An isoleucine on one helix of the target, flanked by other nonpolar side chains and bordered by acidic ones, is the most distinctive feature of this site. The target is an RNA polymerase sigma-70 region 2 domain-containing protein from Sphingobacteriia, and the binder is a nanobody. Every structure here, and every gain or loss in binding, is computed rather than measured.

Target sequence: MKEFEKYTDGEVIQKVVKGETKLFEIIIRRYNPFLYKIGRSYNYKHEDTQDLMQDTFIDVFIGLPKFENRSTLKTWIIKIMLNNCYKMQQKWSAKV

Starting nanobody: QVKLQQSGGGLVQPGGSLRLSCAASESIDNLLVAGWYRQAPGNQRELVATILLEFRITYADSVKGRFTISRDNAKNTVYLQMNNLEPGDTAVYYCNLRFLGRSGESEDYWGQGTQVTVSS

Here is the predicted structure of the unmutated complex.
């Protein structure tokens, strides 16, 4: 069994918040495919999608201590990605 | 307020090597992202390499296999080892460090730039 498959999202959050920050790689690996699909659905090219995903995981990492479990971690991460994609889209619209 | 001091650039022949350093005035233990960017005359600044949270490294396709990004927390320094340099690598190189702030926000800092010139 792969090491990252033995932890729930809740267990990973607890460990990362307590300082085991390398375990955040588990969250990145779990949610990369979902975030990539979102960026591509906005017609962002590969490089821009990768940048948005990095920004999203940074936002998630910063926000983990304040995550209140009012939704699943997956739902929360996806909302952050969608917001980041929306923000980039608005920047382009504002320049027109 | 974090200050970044870059060093290690210069003039080198094709095929040569250089090591760029980016020393922070404070501890980098809380560093979220370390990155190297470059800008050649007449071009936009482009990503060269990044480290996310000490473990996820990404390189631009043009430098894969030739450049290595690393960090040394004990010295509060981020490095870019550049091997097999080509004239197309000529640019000003900038380090960018993104820190976790005390209030939980991120704070970006940029180095002053280091010229790398690869001439035949």
């Amino acid at each position: 069994m792969k090491e990252f498959e033995k932890y729930t999202d809740g267990e990973v959050i607890q460990k990362v918040v307590k300082g085991e920050t390398k375990l955040f790689e588990i969250i990145i690996r779990r949610y990369n495919p979902f975030l990539y699909k979102i960026g591509r659905s906005y017609n962002y090219k590969h490089e821009d999608t990768q940048d948005l995903m990095q920004d999203t995981f940074i936002d998630v990492f910063i926000g983990l201590p304040k995550f209140e479990n009012r939704s699943t971690l997956k739902t929360w991460i996806i909302k952050i990605m969608l917001n980041n994609c929306y923000k980039m889209q608005q920047k382009w619209s504002a320049k027109v | 307020q974090v200050k970044l001091q870059q060093s290690g650039g210069g003039l080198v022949q094709p095929g040569g090597s250089l090591r760029l350093s980016c020393a922070a005035s404070e501890s980098i233990d809380n560093l979220l992202v370390a990155g190297w960017y470059r800008q050649a005359p007449g071009n936009q600044r482009e990503l060269v390499a990044t480290i996310l949270l000490e473990f996820r490294i990404t390189y631009a396709d043009s430098v894969k296999g030739r450049f290595t990004i690393s960090r040394d927390n004990a010295k509060n320094t981020v490095y870019l080892q550049m091997n097999n340099l080509e004239p197309g690598d000529t640019a000003v190189y900038y380090c960018n460090l993104r820190f976790l702030g005390r209030s939980g926000e991120s704070e970006d800092y940029w180095g002053q730039g280091t010229q790398v010139t690869v001439s035949s």

Numbering is sequential along each chain, not by an antibody scheme, and mutations are always in the nanobody. That isoleucine is the target's I58, initially contacted by the binder's V33, L52 and R98. The starting design serves as the current lead until a candidate beats it.

## Positions 55 and 56

Is F55W with R56S expected to enhance or reduce affinity? It is expected to reduce it. In CDR2, F55 rests against the target's K22, E25 and I28, while R56 touches I28 and forms a salt bridge with E25. The candidate has no reliable pose. Tryptophan may crowd the site, or serine may be too short to reach it.

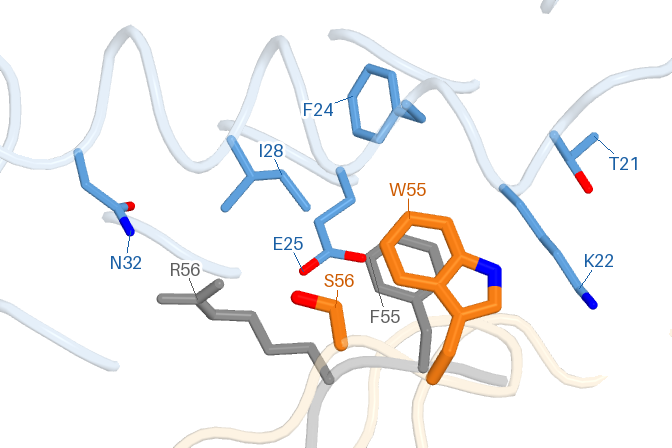
F55W and R56S near target K22, E25 and I28, with old side chains gray, new ones orange and target residues blue. In every panel, a dashed line is a polar contact in that particular model; the text follows the consensus of the predictions, so the two can differ.

## Positions 32 and 50

Assume L32W and T50I are introduced: is binding predicted to drop? Yes, sharply. L32 in CDR1 lies against the target's F61 and I62, and T50 in CDR2 grazes its Q54. No clear pose emerges, perhaps because the indole is too bulky or because isoleucine lacks threonine's hydroxyl.

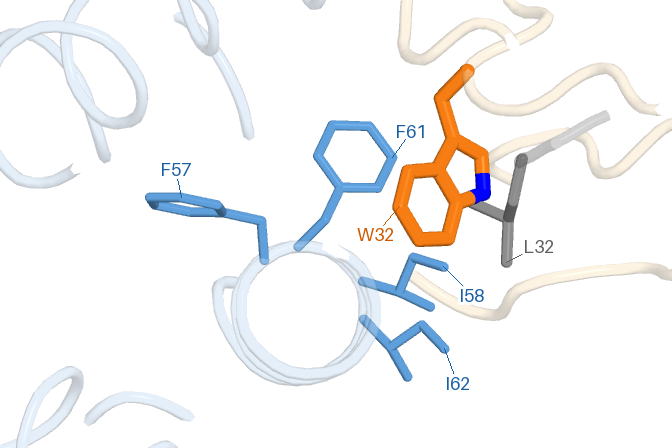
L32W beside target I58, F61 and I62.

## Positions 55 and 98

How would you characterise F55Q with R98Y? It is unfavourable, with weaker predicted binding. Glutamine replaces the F55 ring with a polar amide, and tyrosine cannot reproduce the salt bridge from R98, in CDR3, to the target's D55. Either loss could explain why the model finds no convincing placement.

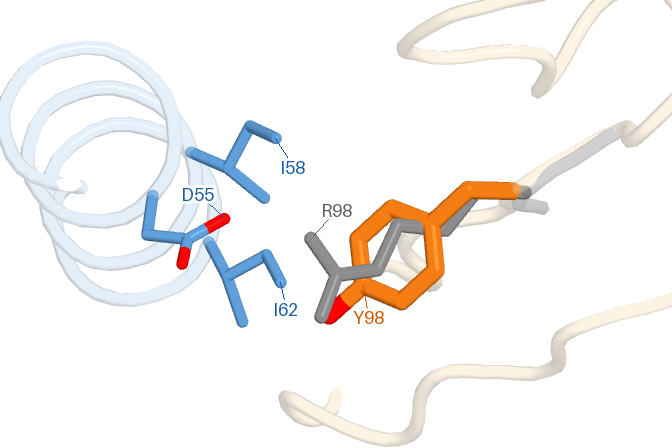
R98Y, laid onto the earlier pose, near target D55, I58 and I62.

## Positions 103 and 106

Does S103E with S106V gain affinity? No, predicted affinity falls. In CDR3, S103 has no lasting target contact and S106 only brushes the target's I62. The candidate's pose is uncertain, and such sparse contacts do not explain the loss.

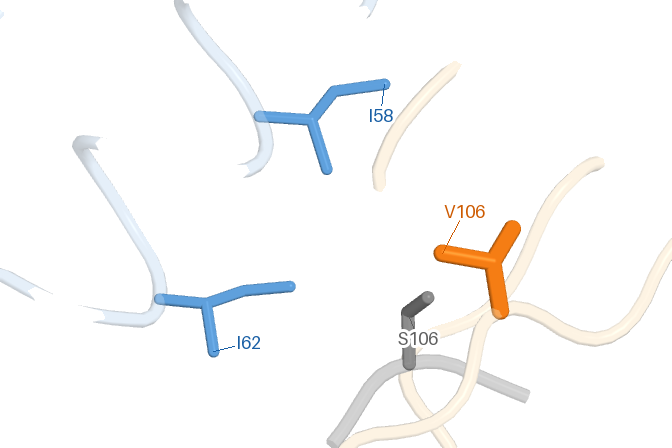
S106V near target I58 and I62.

## Positions 33, 56 and 98

Would you keep or drop the combination of V33L, R56S and R98V? Drop it, as predicted binding suffers greatly. V33 in CDR1 sits on the target's I58, and the arginines pair with its E25 and D55. No dependable pose remains. Trading both long, charged side chains for short ones is a plausible cause, though no mutation is isolated.

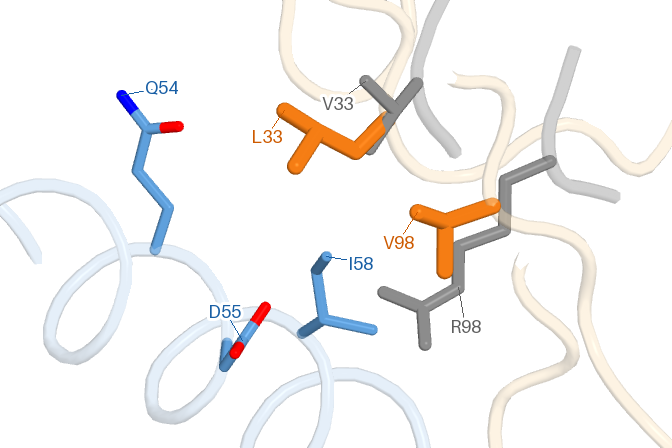
V33L and R98V near target Q54, D55 and I58.

## Positions 103, 104 and 106

Are S103P, G104L and S106T together expected to enhance or reduce affinity? The expectation is a reduction, with no trustworthy pose. Of these CDR3 residues, only G104 and S106 reach the target, lightly, at I62. Adding proline and removing glycine may restrict the shapes the loop can adopt.

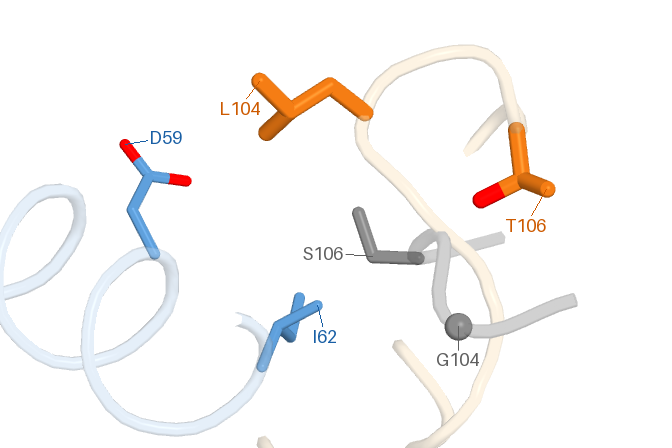
G104L and S106T, laid onto the earlier pose, near target D59 and I62.

## Positions 56, 100 and 104

Suppose R56W, L100K and G104E are made together: is binding predicted to drop? No, it is predicted to rise. W56 gives up the salt bridge but spreads across the target's E25, I28 and R29. In CDR3, K100 loses leucine's contact with the target's I62, while E104 gains a salt bridge to its K66. The broad ring and new charge pair may outweigh the losses, but their contributions cannot be separated. All three mutations enter the current lead.

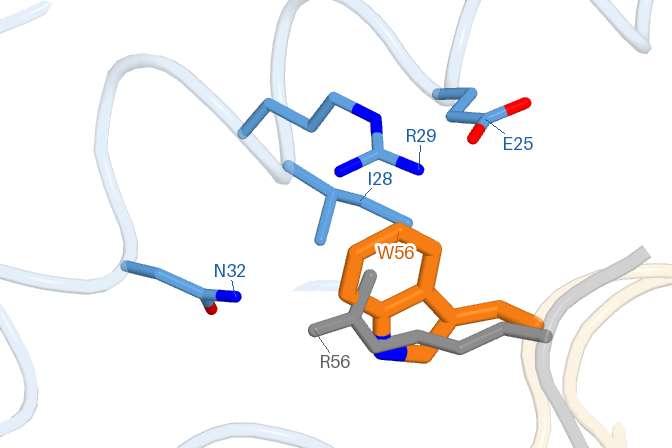
R56W beside target E25, I28 and R29.

## Positions 33, 52 and 53

What is the effect of V33S, L52V and L53Y? It is very unfavourable, with much poorer predicted binding. V33 now touches the target's Q54 and I58; in CDR2, L52 meets I58 and L53 meets F24 and F61. The candidate has no settled pose. A shorter side chain and added hydroxyls probably suit this greasy patch poorly.

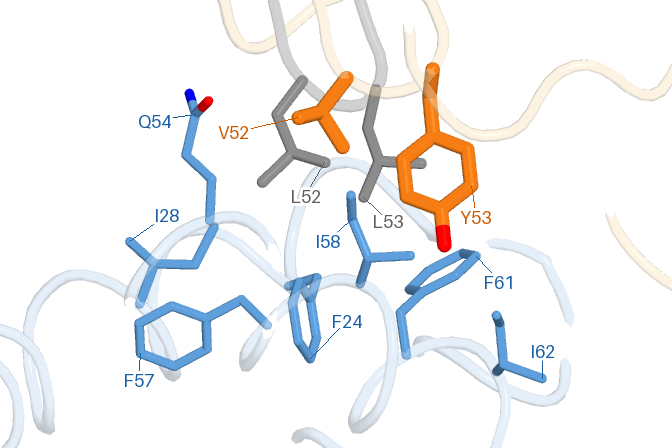
L53Y and L52V near target F24, I58 and F61.

## Position 52

Is L52G a gain-of-affinity substitution? No, it lowers predicted affinity. Glycine has no side chain to cover the target's I58. The binder's L53 picks up that contact, and W56 shifts from the target's E25 and R29 to Q54 and F57. This rearrangement apparently cannot make up for the missing leucine.

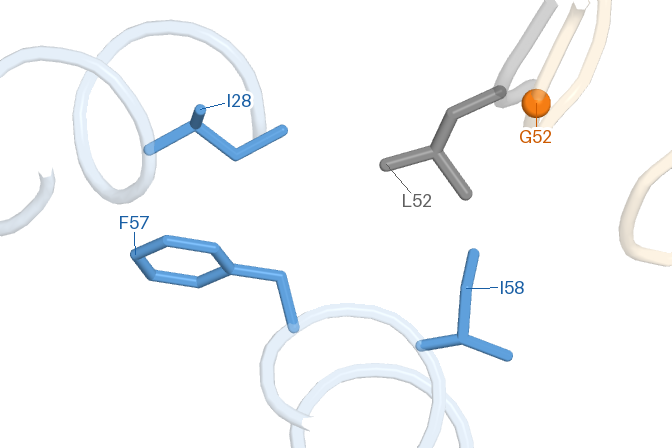
L52G near target I28, F57 and I58.

## Position 32

Would you keep or drop L32I? Drop it, since modelled binding weakens. Isoleucine retains the target's F61 but loses I62, and the binder's W56 again leaves E25 and R29, this time for the target's M53, Q54 and F57. The two isomers are equally large, so branching nearer the backbone is the likely problem.

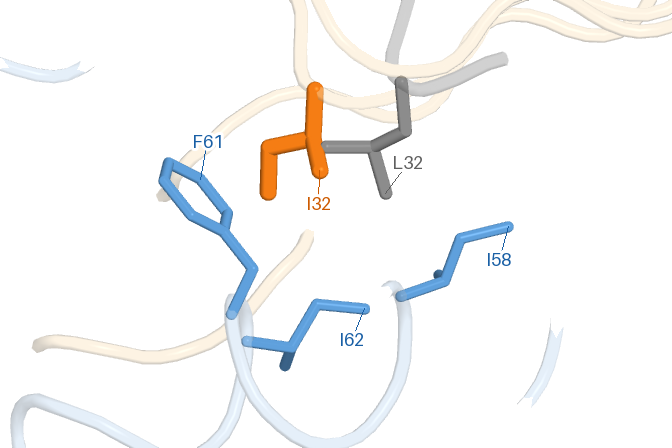
L32I beside target I58, F61 and I62.

## Position 33

Is V33L alone expected to enhance or reduce affinity? It is expected to enhance it. Leucine keeps valine's contact with the target's I58 and lets go of Q54. The longer side chain may fit more snugly against I58, although no new contact accounts for the gain. V33L joins the current lead.

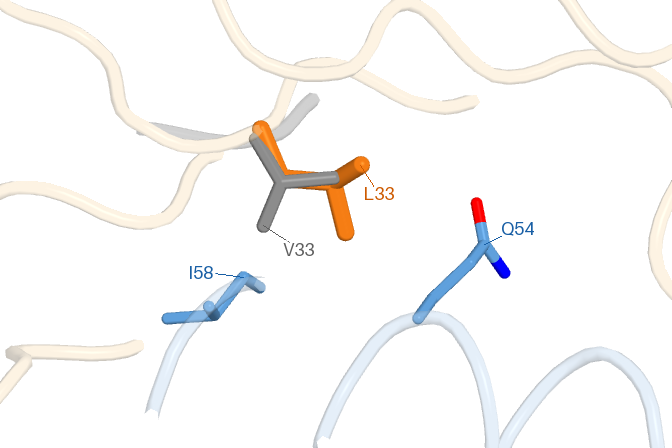
V33L beside target Q54 and I58.

## Position 52

If L52I is introduced, is binding predicted to drop? Yes, steeply. The side chain moves from the target's I58 to Q54. Nearby, the binder's L53 loses the target's F24, and F55 loses T21 and I28. The altered branching seems to unseat much of CDR2.

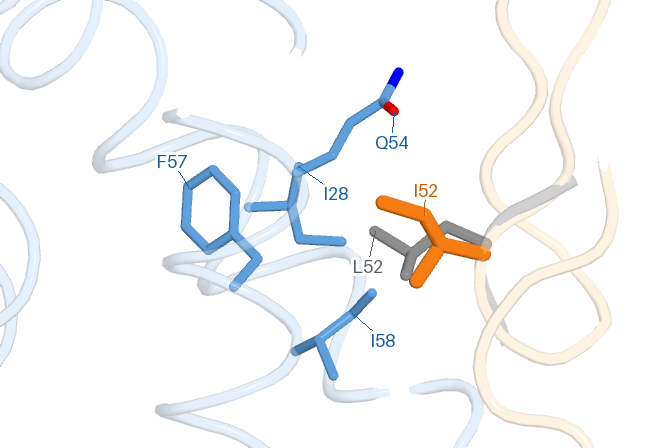
L52I near target Q54, F57 and I58.

## Positions 33 and 52

How would you characterise L33W with L52I? It is strongly unfavourable for predicted binding, and leaves no credible pose. Both leucines in the current lead press on the target's I58. L52I is already costly alone, so any further harm from the large tryptophan is unknown.

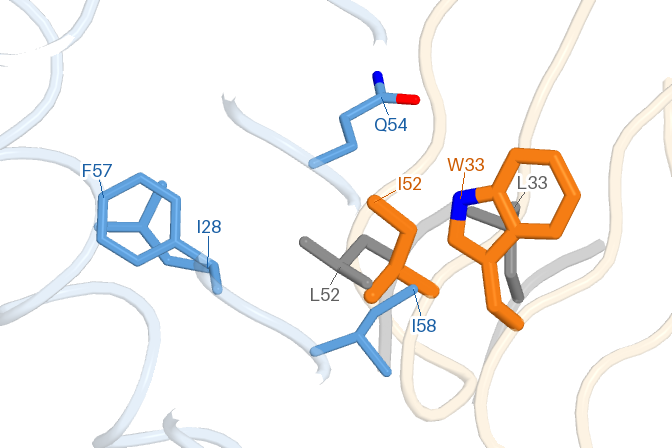
L52I and L33W near target Q54 and I58.

## Positions 103 and 106

Does S103G with S106V gain affinity? Yes, predicted affinity improves. G103 stays clear of the target, and V106 lightly touches its I58 and I62. The binder's R98 loses I58, while framework residues Y37 and L47 reach the target's D51. Glycine may let CDR3 settle differently. S106V fared worse alongside S103E, but on another lead, so neither mutation earns sole credit. Both are carried forward.

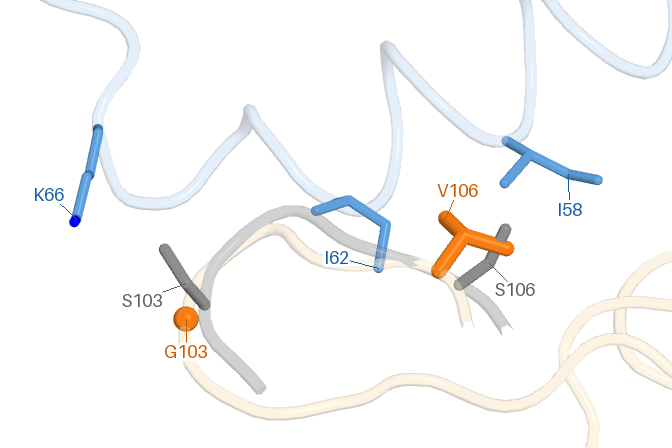
S106V and S103G near target I58, I62 and K66.

## Position 52

On this current lead, would you keep or drop L52G? Drop it, because predicted binding falls heavily. The position again loses the target's I58, which the binder's L32 now touches. W56 slides from the target's E25 toward Q54 and F57, and the binder's Y37 loses its packing and hydrogen bond with D51. L52 appears to hold the wider interface in place.

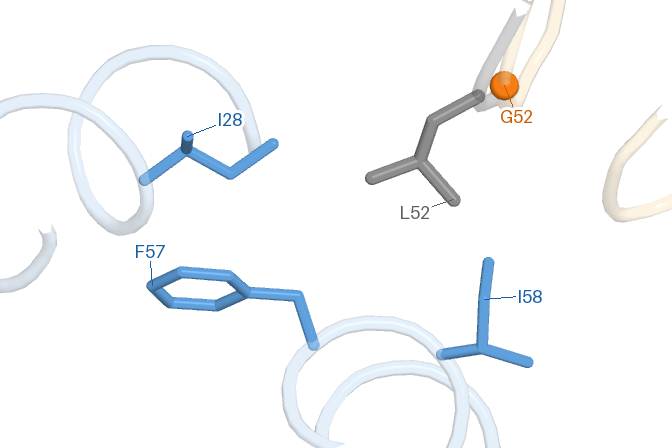
L52G near target I28, F57 and I58.

## Positions 53, 55 and 106

Are L53A, F55G and V106I together expected to enhance or reduce affinity? They are expected to reduce it greatly, with no well-defined pose. L53 covers the target's F24 and F61, and F55 spans its K22, F24, E25 and I28, whereas V106 only skims I58 and I62. Stripping the large CDR2 side chains is the likelier cause.

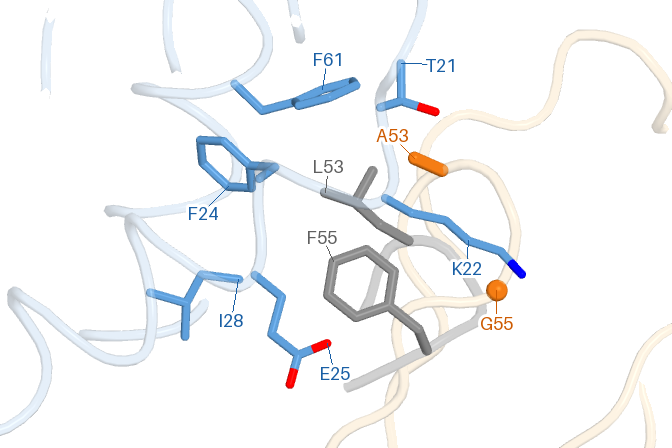
F55G and L53A near target F24, E25, I28 and F61.

## What the predictions favour

The best design carries V33L, R56W, L100K, S103G, G104E and S106V. It is predicted to bind far better than the start, with a moderately confident interface.

Final nanobody: QVKLQQSGGGLVQPGGSLRLSCAASESIDNLLLAGWYRQAPGNQRELVATILLEFWITYADSVKGRFTISRDNAKNTVYLQMNNLEPGDTAVYYCNLRFKGRGEEVEDYWGQGTQVTVSS

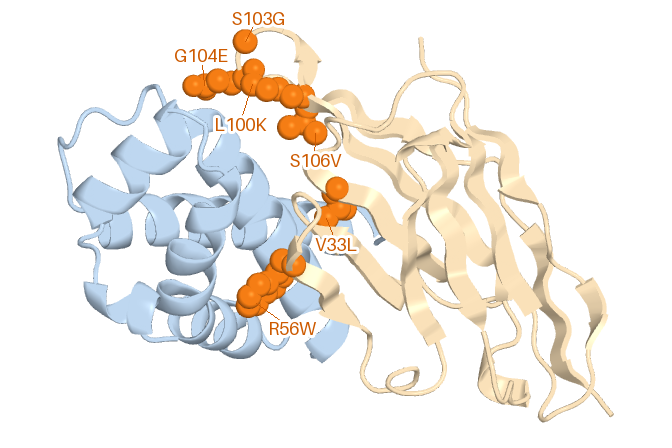
The final complex, with the target pale blue, the binder pale orange and side chains that differ from the start as orange spheres.

The predictions favour closely fitted nonpolar side chains over the target's F24, I28, I58, F61 and I62. Single mutations support leucine at binder positions 32, 33 and 52. Combined mutations suggest, less firmly, keeping L53 and F55 and placing tryptophan at 56.

Around that patch, the final model pairs the binder's R98 with the target's D55, and has Y37 and T50 hydrogen-bonding to the target's D51 and Q54. The binder's K100 and E104 both end up against the target's I62, so the earlier K66 salt bridge does not appear essential.

The predictions argue against isoleucine at binder positions 32 or 52 and against glycine at 52. Candidates that put tryptophan at 32 or 33, shrink 53 and 55, or replace R98 also fare poorly, though always alongside other mutations.